# Design review: a minibinder for an AbiEii/AbiGii toxin family protein

The target was a nucleotidyl transferase AbiEii/AbiGii toxin family protein from Alphaproteobacteria.

Target sequence: MFNTDELLSALDELGEAAVAAGERLDVAVYGGAALMLASNFRFSTEDVDIAEIGIPQPEWLDNAVLRIARSRNWSEDWLNDAVTFHLSSLATKRDHEIFGSFPRASIGDVGLTVSIPTADYMLALKLKAMRVNDPAKGATEIKDIRALLQVTGISTVDRAIHCLAKFFPKSAAASEKQRFLLRNLFPELAGGNESQKSNRNAPRYPLRSGSRRAPGRDDFGR

Starting binder sequence: MTREEFEEVERAFKRRARAFQKAFRRFDFDRSPEAIREFQEAAAKKLEYAEAYLKAREEYERSQ

Co-folded model of the target and the binder:
Amino acid sequence: MFNTDELLSALDELGEAAVAAGERLDVAVYGGAALMLASNFRFSTEDVDIAEIGIPQPEWLDNAVLRIARSRNWSEDWLNDAVTFHLSSLATKRDHEIFGSFPRASIGDVGLTVSIPTADYMLALKLKAMRVNDPAKGATEIKDIRALLQVTGISTVDRAIHCLAKFFPKSAAASEKQRFLLRNLFPELAGGNESQKSNRNAPRYPLRSGSRRAPGRDDFGR
Amino acid sequence: MTREEFEEVERAFKRRARAFQKAFRRFDFDRSPEAIREFQEAAAKKLEYAEAYLKAREEYERSQ
């Protein structure tokens, strides 16, 4: 388990390694790590799911990932691209936003640029996976989905399935089981209480000012 | 909270999570009113214990 500050520090070290190698890497981050970077409701994760690393991976990247893992006592697989097989073929760059570039404090070159999915795409990914069944991670998955439903303003099961359909139409077409799951684990979806979630402790995603943490990133002004 | 208190809350959640998982798999081939009721009851219990578990984990981690 690592927190947002530890994650940002690791991304700085990756960015420095890329600069030292004379390279530049652009990645999209998904899962719990993306929620940590983009939101005010997720504070720890065990790994970083990324996409857009080429095959084969550069040796400098493998060495940096291993060095970071050893120095921090993290899993050697803390940075991985397994999520690539689960991404939507319908998602585009418009379904992502640049989070920032690393190292953060550099006046000079940056080596790593990180993008994150929009709240809608993140919710669709969570609904596609529906890992709420996992005895170890299911509680956290329920909390994440609940927060994403509030952030996206989705207050009914039908709208949640519509969000899923934008990215995973085959999954949405066969959604009977997902509808029962949503009704029973997210009873708030029967009520339609979108307007009542604007309090000071309300979940936020893409409205978080992530650009203040990474130089040169534009504000999340859509 | 102590490690033992946290582990008891964690075990209670994991029992309900396994019961829910079983009811969810049954739903693949059994849509009877009894199976639906079992699913709904298991889901409600999982929600209750998930809230307690996440709260307890946060408190336990803070005390470390």

All structures and binding effects described here were predicted by computation, and none was measured.

## R31K

Replacing the binder's loop residue R31 with lysine was predicted to be harmful. The arginine had formed a salt bridge with target E176, and the mutant could not be placed reliably on the target. Lysine retains the positive charge, so charge alone was apparently insufficient here. The starting design remained the reference, the design to beat.

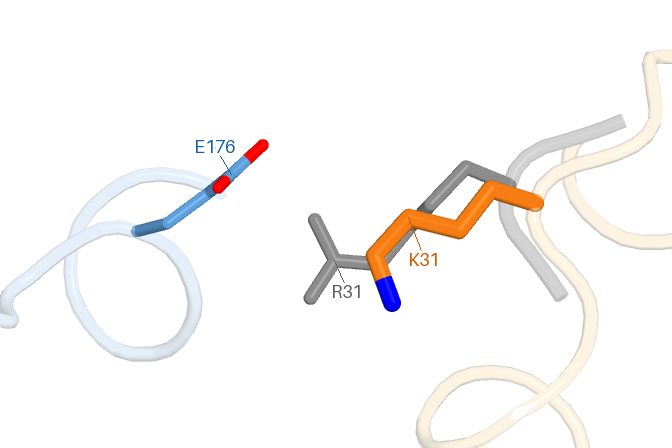
R31K near target E176, with the old side chain in gray, the new one in orange and the target residue in blue. Throughout, dashed lines are the polar contacts of just the one model drawn; the text goes by what most predictions agree on, which may be fewer bonds.

## F24Q

Predicted affinity decreased sharply with F24Q, in the binder's first helix. F24 had rested against target K177 and L181 and made a backbone hydrogen bond to K177. The mutant had no dependable binding geometry and was dropped. Glutamine may have given up the ring's packing without supplying a strong interaction in return.

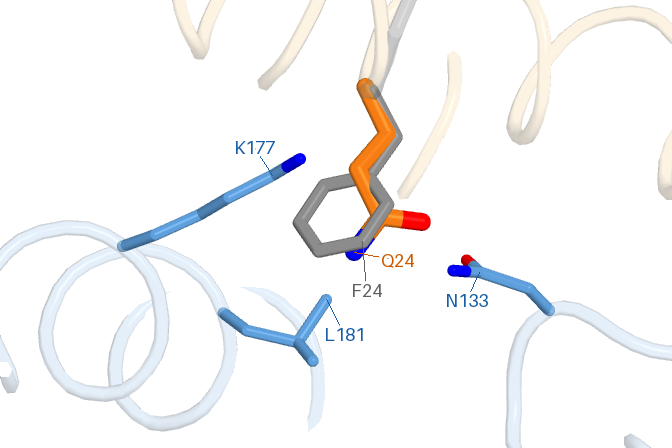
F24Q, overlaid on the reference pose, with target N133, K177 and L181.

## L54V

L54V, in the second helix, was computed to be unfavorable. The leucine had lain against target A139 and K143, whereas the mutant's position on the target was uncertain. The shorter, beta-branched valine may have reached that surface poorly or suited the helix less well. L54 stayed.

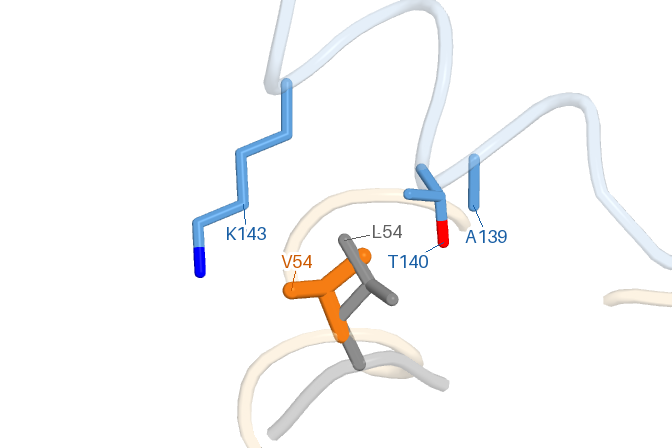
L54V beside target A139, T140 and K143.

## L47M

The predicted effect of L47M was strongly negative. From the second helix, L47 had contacted a hydrophobic patch formed by target I142, L185 and P187. No convincing complex emerged with methionine, and the edit was discarded. Since both residues are nonpolar, the patch may have preferred leucine's branched shape to a longer, more flexible chain.

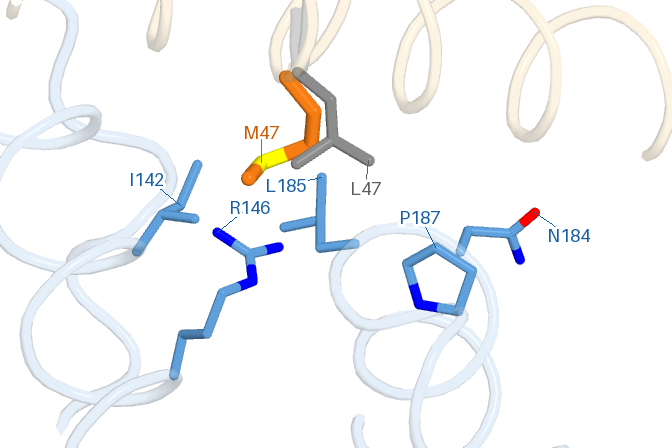
L47M, superimposed on the reference pose, with target I142, R146, N184, L185 and P187.

## A50V

A50V was predicted to be helpful. This second-helix position touched target A139 both before and after the edit. Valine's two extra methyl groups probably filled the space against the same partner more completely. The mutant became the reference.

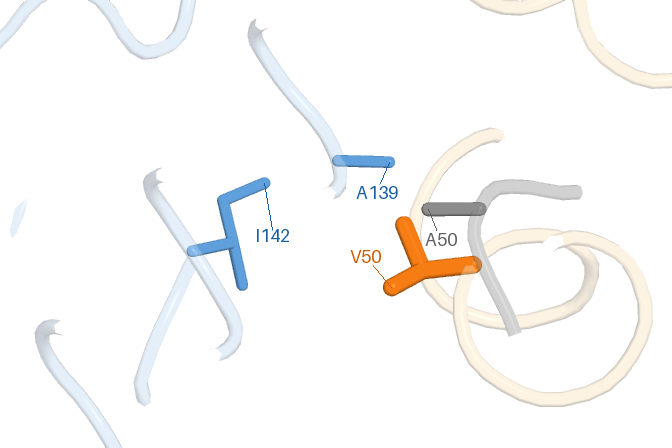
A50V with target A139 and I142.

## F24D

With F24D, predicted affinity increased greatly. In the reference, the phenylalanine lay against target N133, K177 and L181. Aspartate lost the L181 contact but stayed against N133, adding a hydrogen bond to it and a salt bridge to K177. Binder R18 also gained contact with target P135.

A short, negative side chain appeared well matched to an amide and a lysine. Glutamine, longer and neutral, could not have made that salt bridge, which may explain the opposite outcomes, although it was tried before A50V was present. F24D was carried forward.

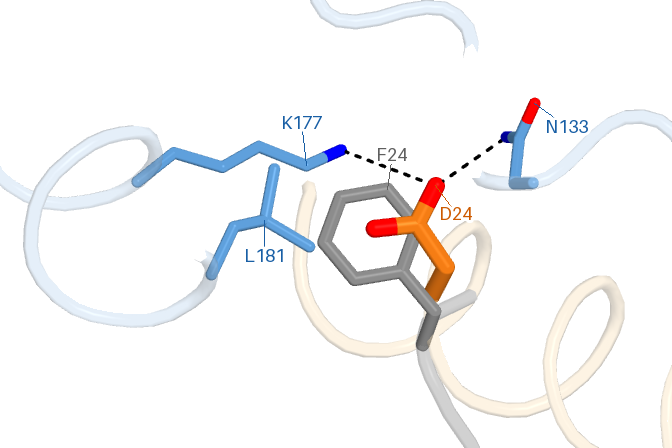
F24D among target N133, K177 and L181.

## F13L

The first-helix edit F13L had a negative predicted effect. Phenylalanine had sat against target A139, which leucine only grazed. The larger ring was probably needed to span the gap to so small a target side chain, and F13 was retained.

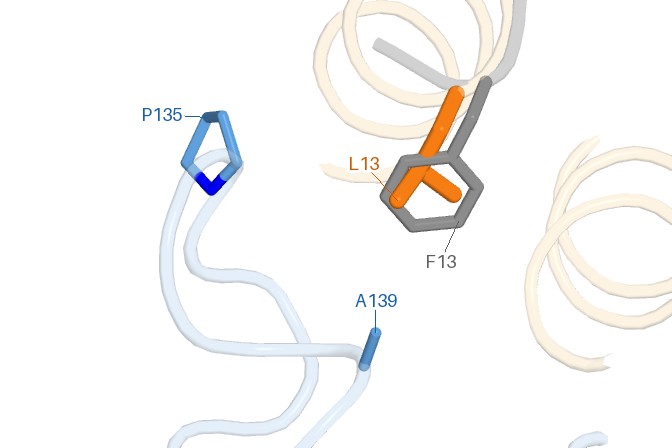
F13L near target P135 and A139.

## A43W

A43W was computed to be highly unfavorable. The alanine, in the second helix, had fitted against target N184, and the tryptophan mutant yielded no trustworthy placement. There was probably too little room for an indole ring where the helix approached the target. The reference kept A43.

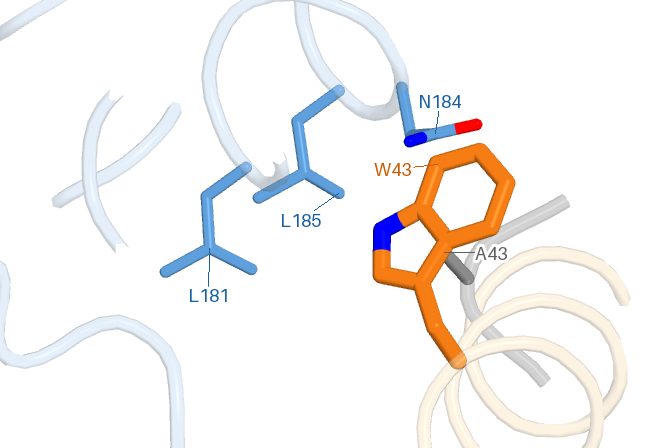
A43W with target L181, N184 and L185.

## R31H

R31H was predicted to be harmless, with no gain either. The loop lost its salt bridge to target E176, and histidine found no lasting partner on the target. The bridge therefore seemed dispensable in this reference. The contacts did not explain why lysine had fared worse, though that mutant lacked A50V and F24D. R31 stayed.

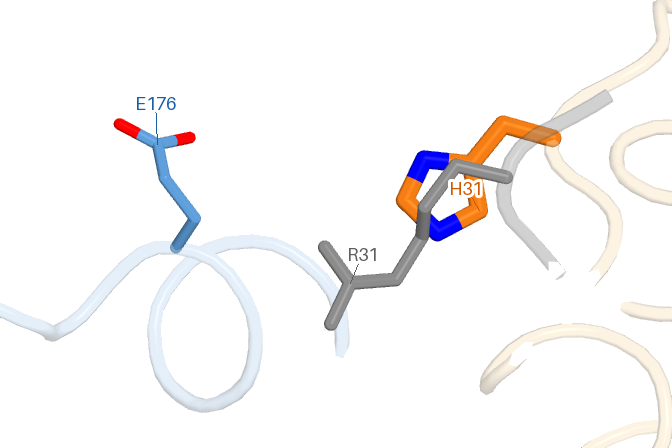
R31H and target E176.

## V9I and K46Y

Made together, V9I and K46Y increased predicted affinity. Position 9, in the first helix, had no consistent target contact with either side chain. In the second helix, tyrosine preserved the hydrogen bond that K46 had made to the backbone of target V132, and added packing against target V132, N133 and I142. Elsewhere, binder E51 gained a salt bridge with target R146, while binder R18 lost contact with target P135.

Tyrosine's combination of a broad ring and a hydrogen-bond donor offered a plausible explanation, but neither edit was tried alone, so the credit belonged to the pair. Both entered the reference.

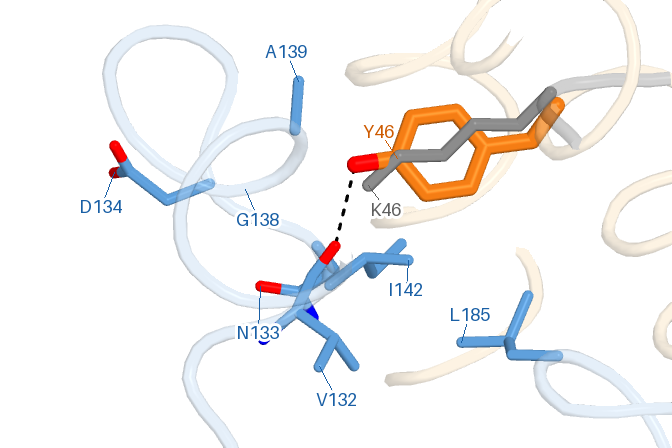
K46Y with target V132, N133, D134, G138, A139, I142 and L185.

## D28E

Predicted affinity was essentially unchanged by D28E. Both acids formed a salt bridge from the first helix to target K177, whose flexible side chain could presumably accommodate the extra methylene. The edit was not adopted.

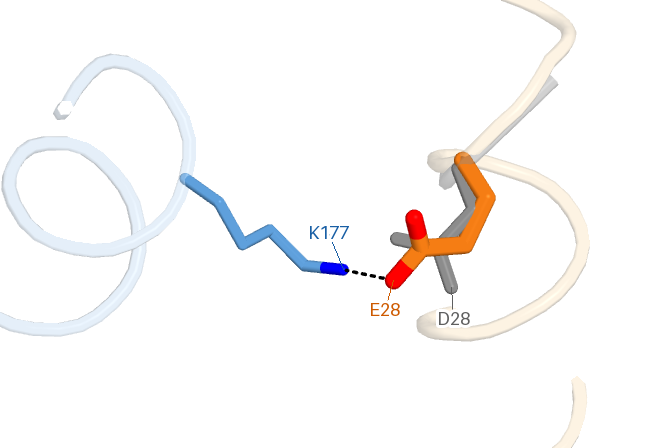
D28E next to target K177.

## A35G

A35G, in the second helix, was computed to be favorable. Neither alanine nor glycine made a persistent contact with the target. The one new feature was that binder R31 lay near target K177, a pairing of positive charges that would not be expected to help. The contacts thus left the gain unexplained, but the mutant became the reference.

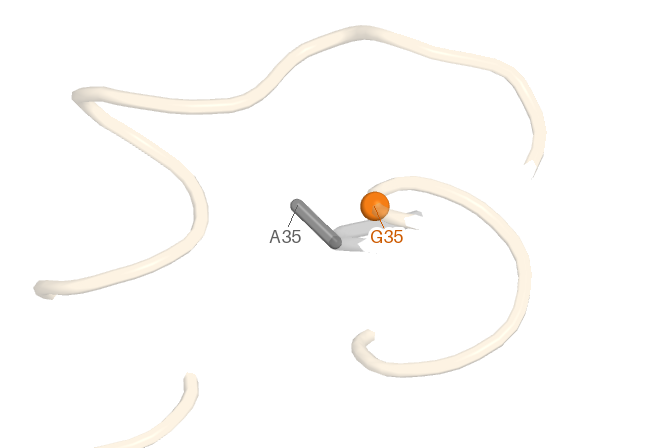
A35G, with no target residue near enough to be drawn.

## E51D

The predicted effect of E51D was neutral. The shorter acid maintained the salt bridge from the second helix to target R146, suggesting that the pairing tolerated either length. The reference retained E51.

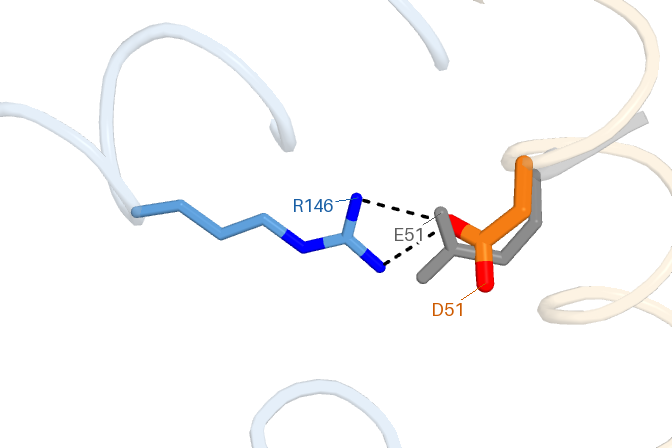
E51D beside target R146.

## F27N

F27N decreased predicted affinity. The first-helix phenylalanine had leaned on target K177 and F180, but asparagine reached only F180. Binder F39 also lost its contact with target L181. A small polar amide was probably a poor substitute for a ring that could cover both an aromatic neighbor and the hydrocarbon part of a lysine. The edit was set aside.

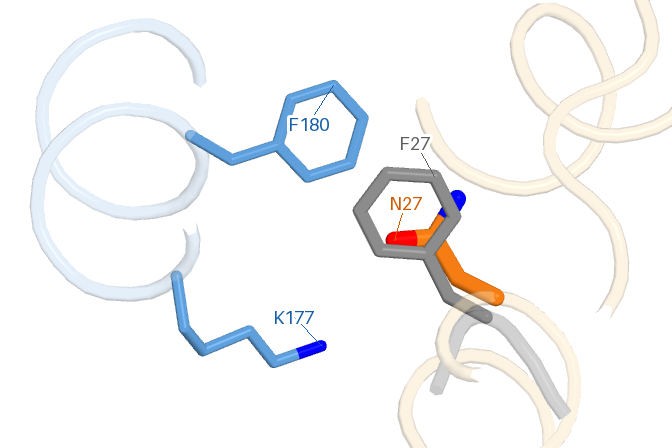
F27N with target K177 and F180.

## R37A

R37A was computed to be neither favorable nor unfavorable. This second-helix position did not steadily engage the target as arginine or as alanine, consistent with the lack of effect. The reference was unchanged.

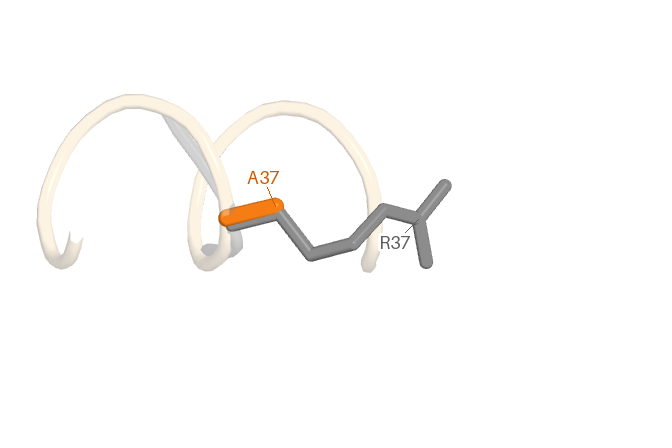
R37A, with no target residue within drawing range.

## Q40R

Q40R, also in the second helix, was predicted to be harmless. Glutamine and arginine each only brushed target N184, so the added length and charge apparently found no useful partner. Q40 was kept.

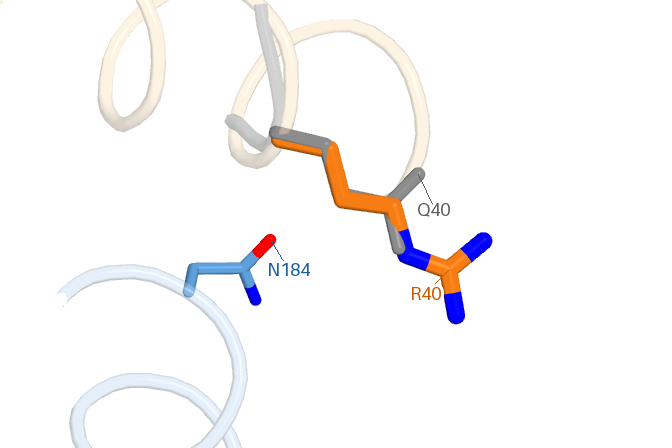
Q40R near target N184.

## The final design: V9I, F24D, A35G, K46Y and A50V

The best design carried these five edits. Its predicted binding was far better than that of the start, and its interface was modelled with confidence.

Final binder sequence: MTREEFEEIERAFKRRARAFQKADRRFDFDRSPEGIREFQEAAAKYLEYVEAYLKAREEYERSQ

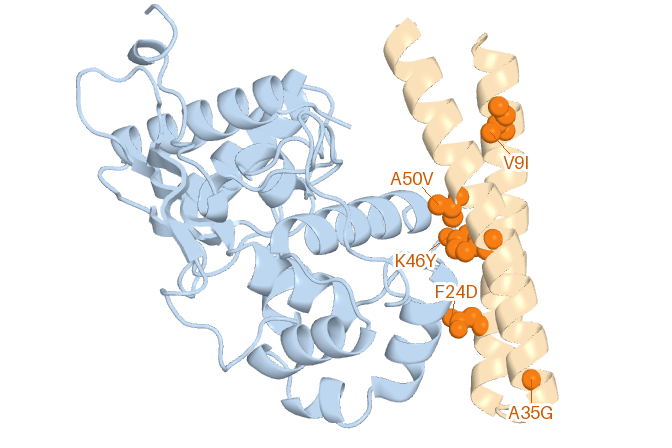
The whole final complex, with the target in pale blue, the binder in pale orange and the side chains that differ from the start as orange spheres.

## What this target wanted from a binder

The predictions favored two helices presenting closely fitted nonpolar side chains. Binder F20, F27 and F39 together covered target F180, L181 and L185, with binder L47 against target L185 and P187. Binder F13, V50, Y53 and L54 surrounded target A139. Where alternatives were tried, the preferences were phenylalanine at 13 and 27, leucine at 47 and 54, valine over alanine at 50, and a small residue at 43. Binder F20, F39 and Y53 were never edited, so their roles rested on modelled contacts alone.

Among polar contacts, the predictions most clearly favored aspartate at binder position 24, linking target N133 and K177. Either acid served at 28, facing target K177, and at 51, facing target R146. Tyrosine at 46, against the target loop at V132 and N133, was favored in combination with binder I9. Glycine at 35 was favored for no evident reason, and positions 37 and 40 tolerated the substitutions tried.

The predictions argued against shrinking the binder side chains at 13, 27 and 54, and against lysine at 31 in the starting design. They weighed most heavily against glutamine at 24, tryptophan at 43 and methionine at 47.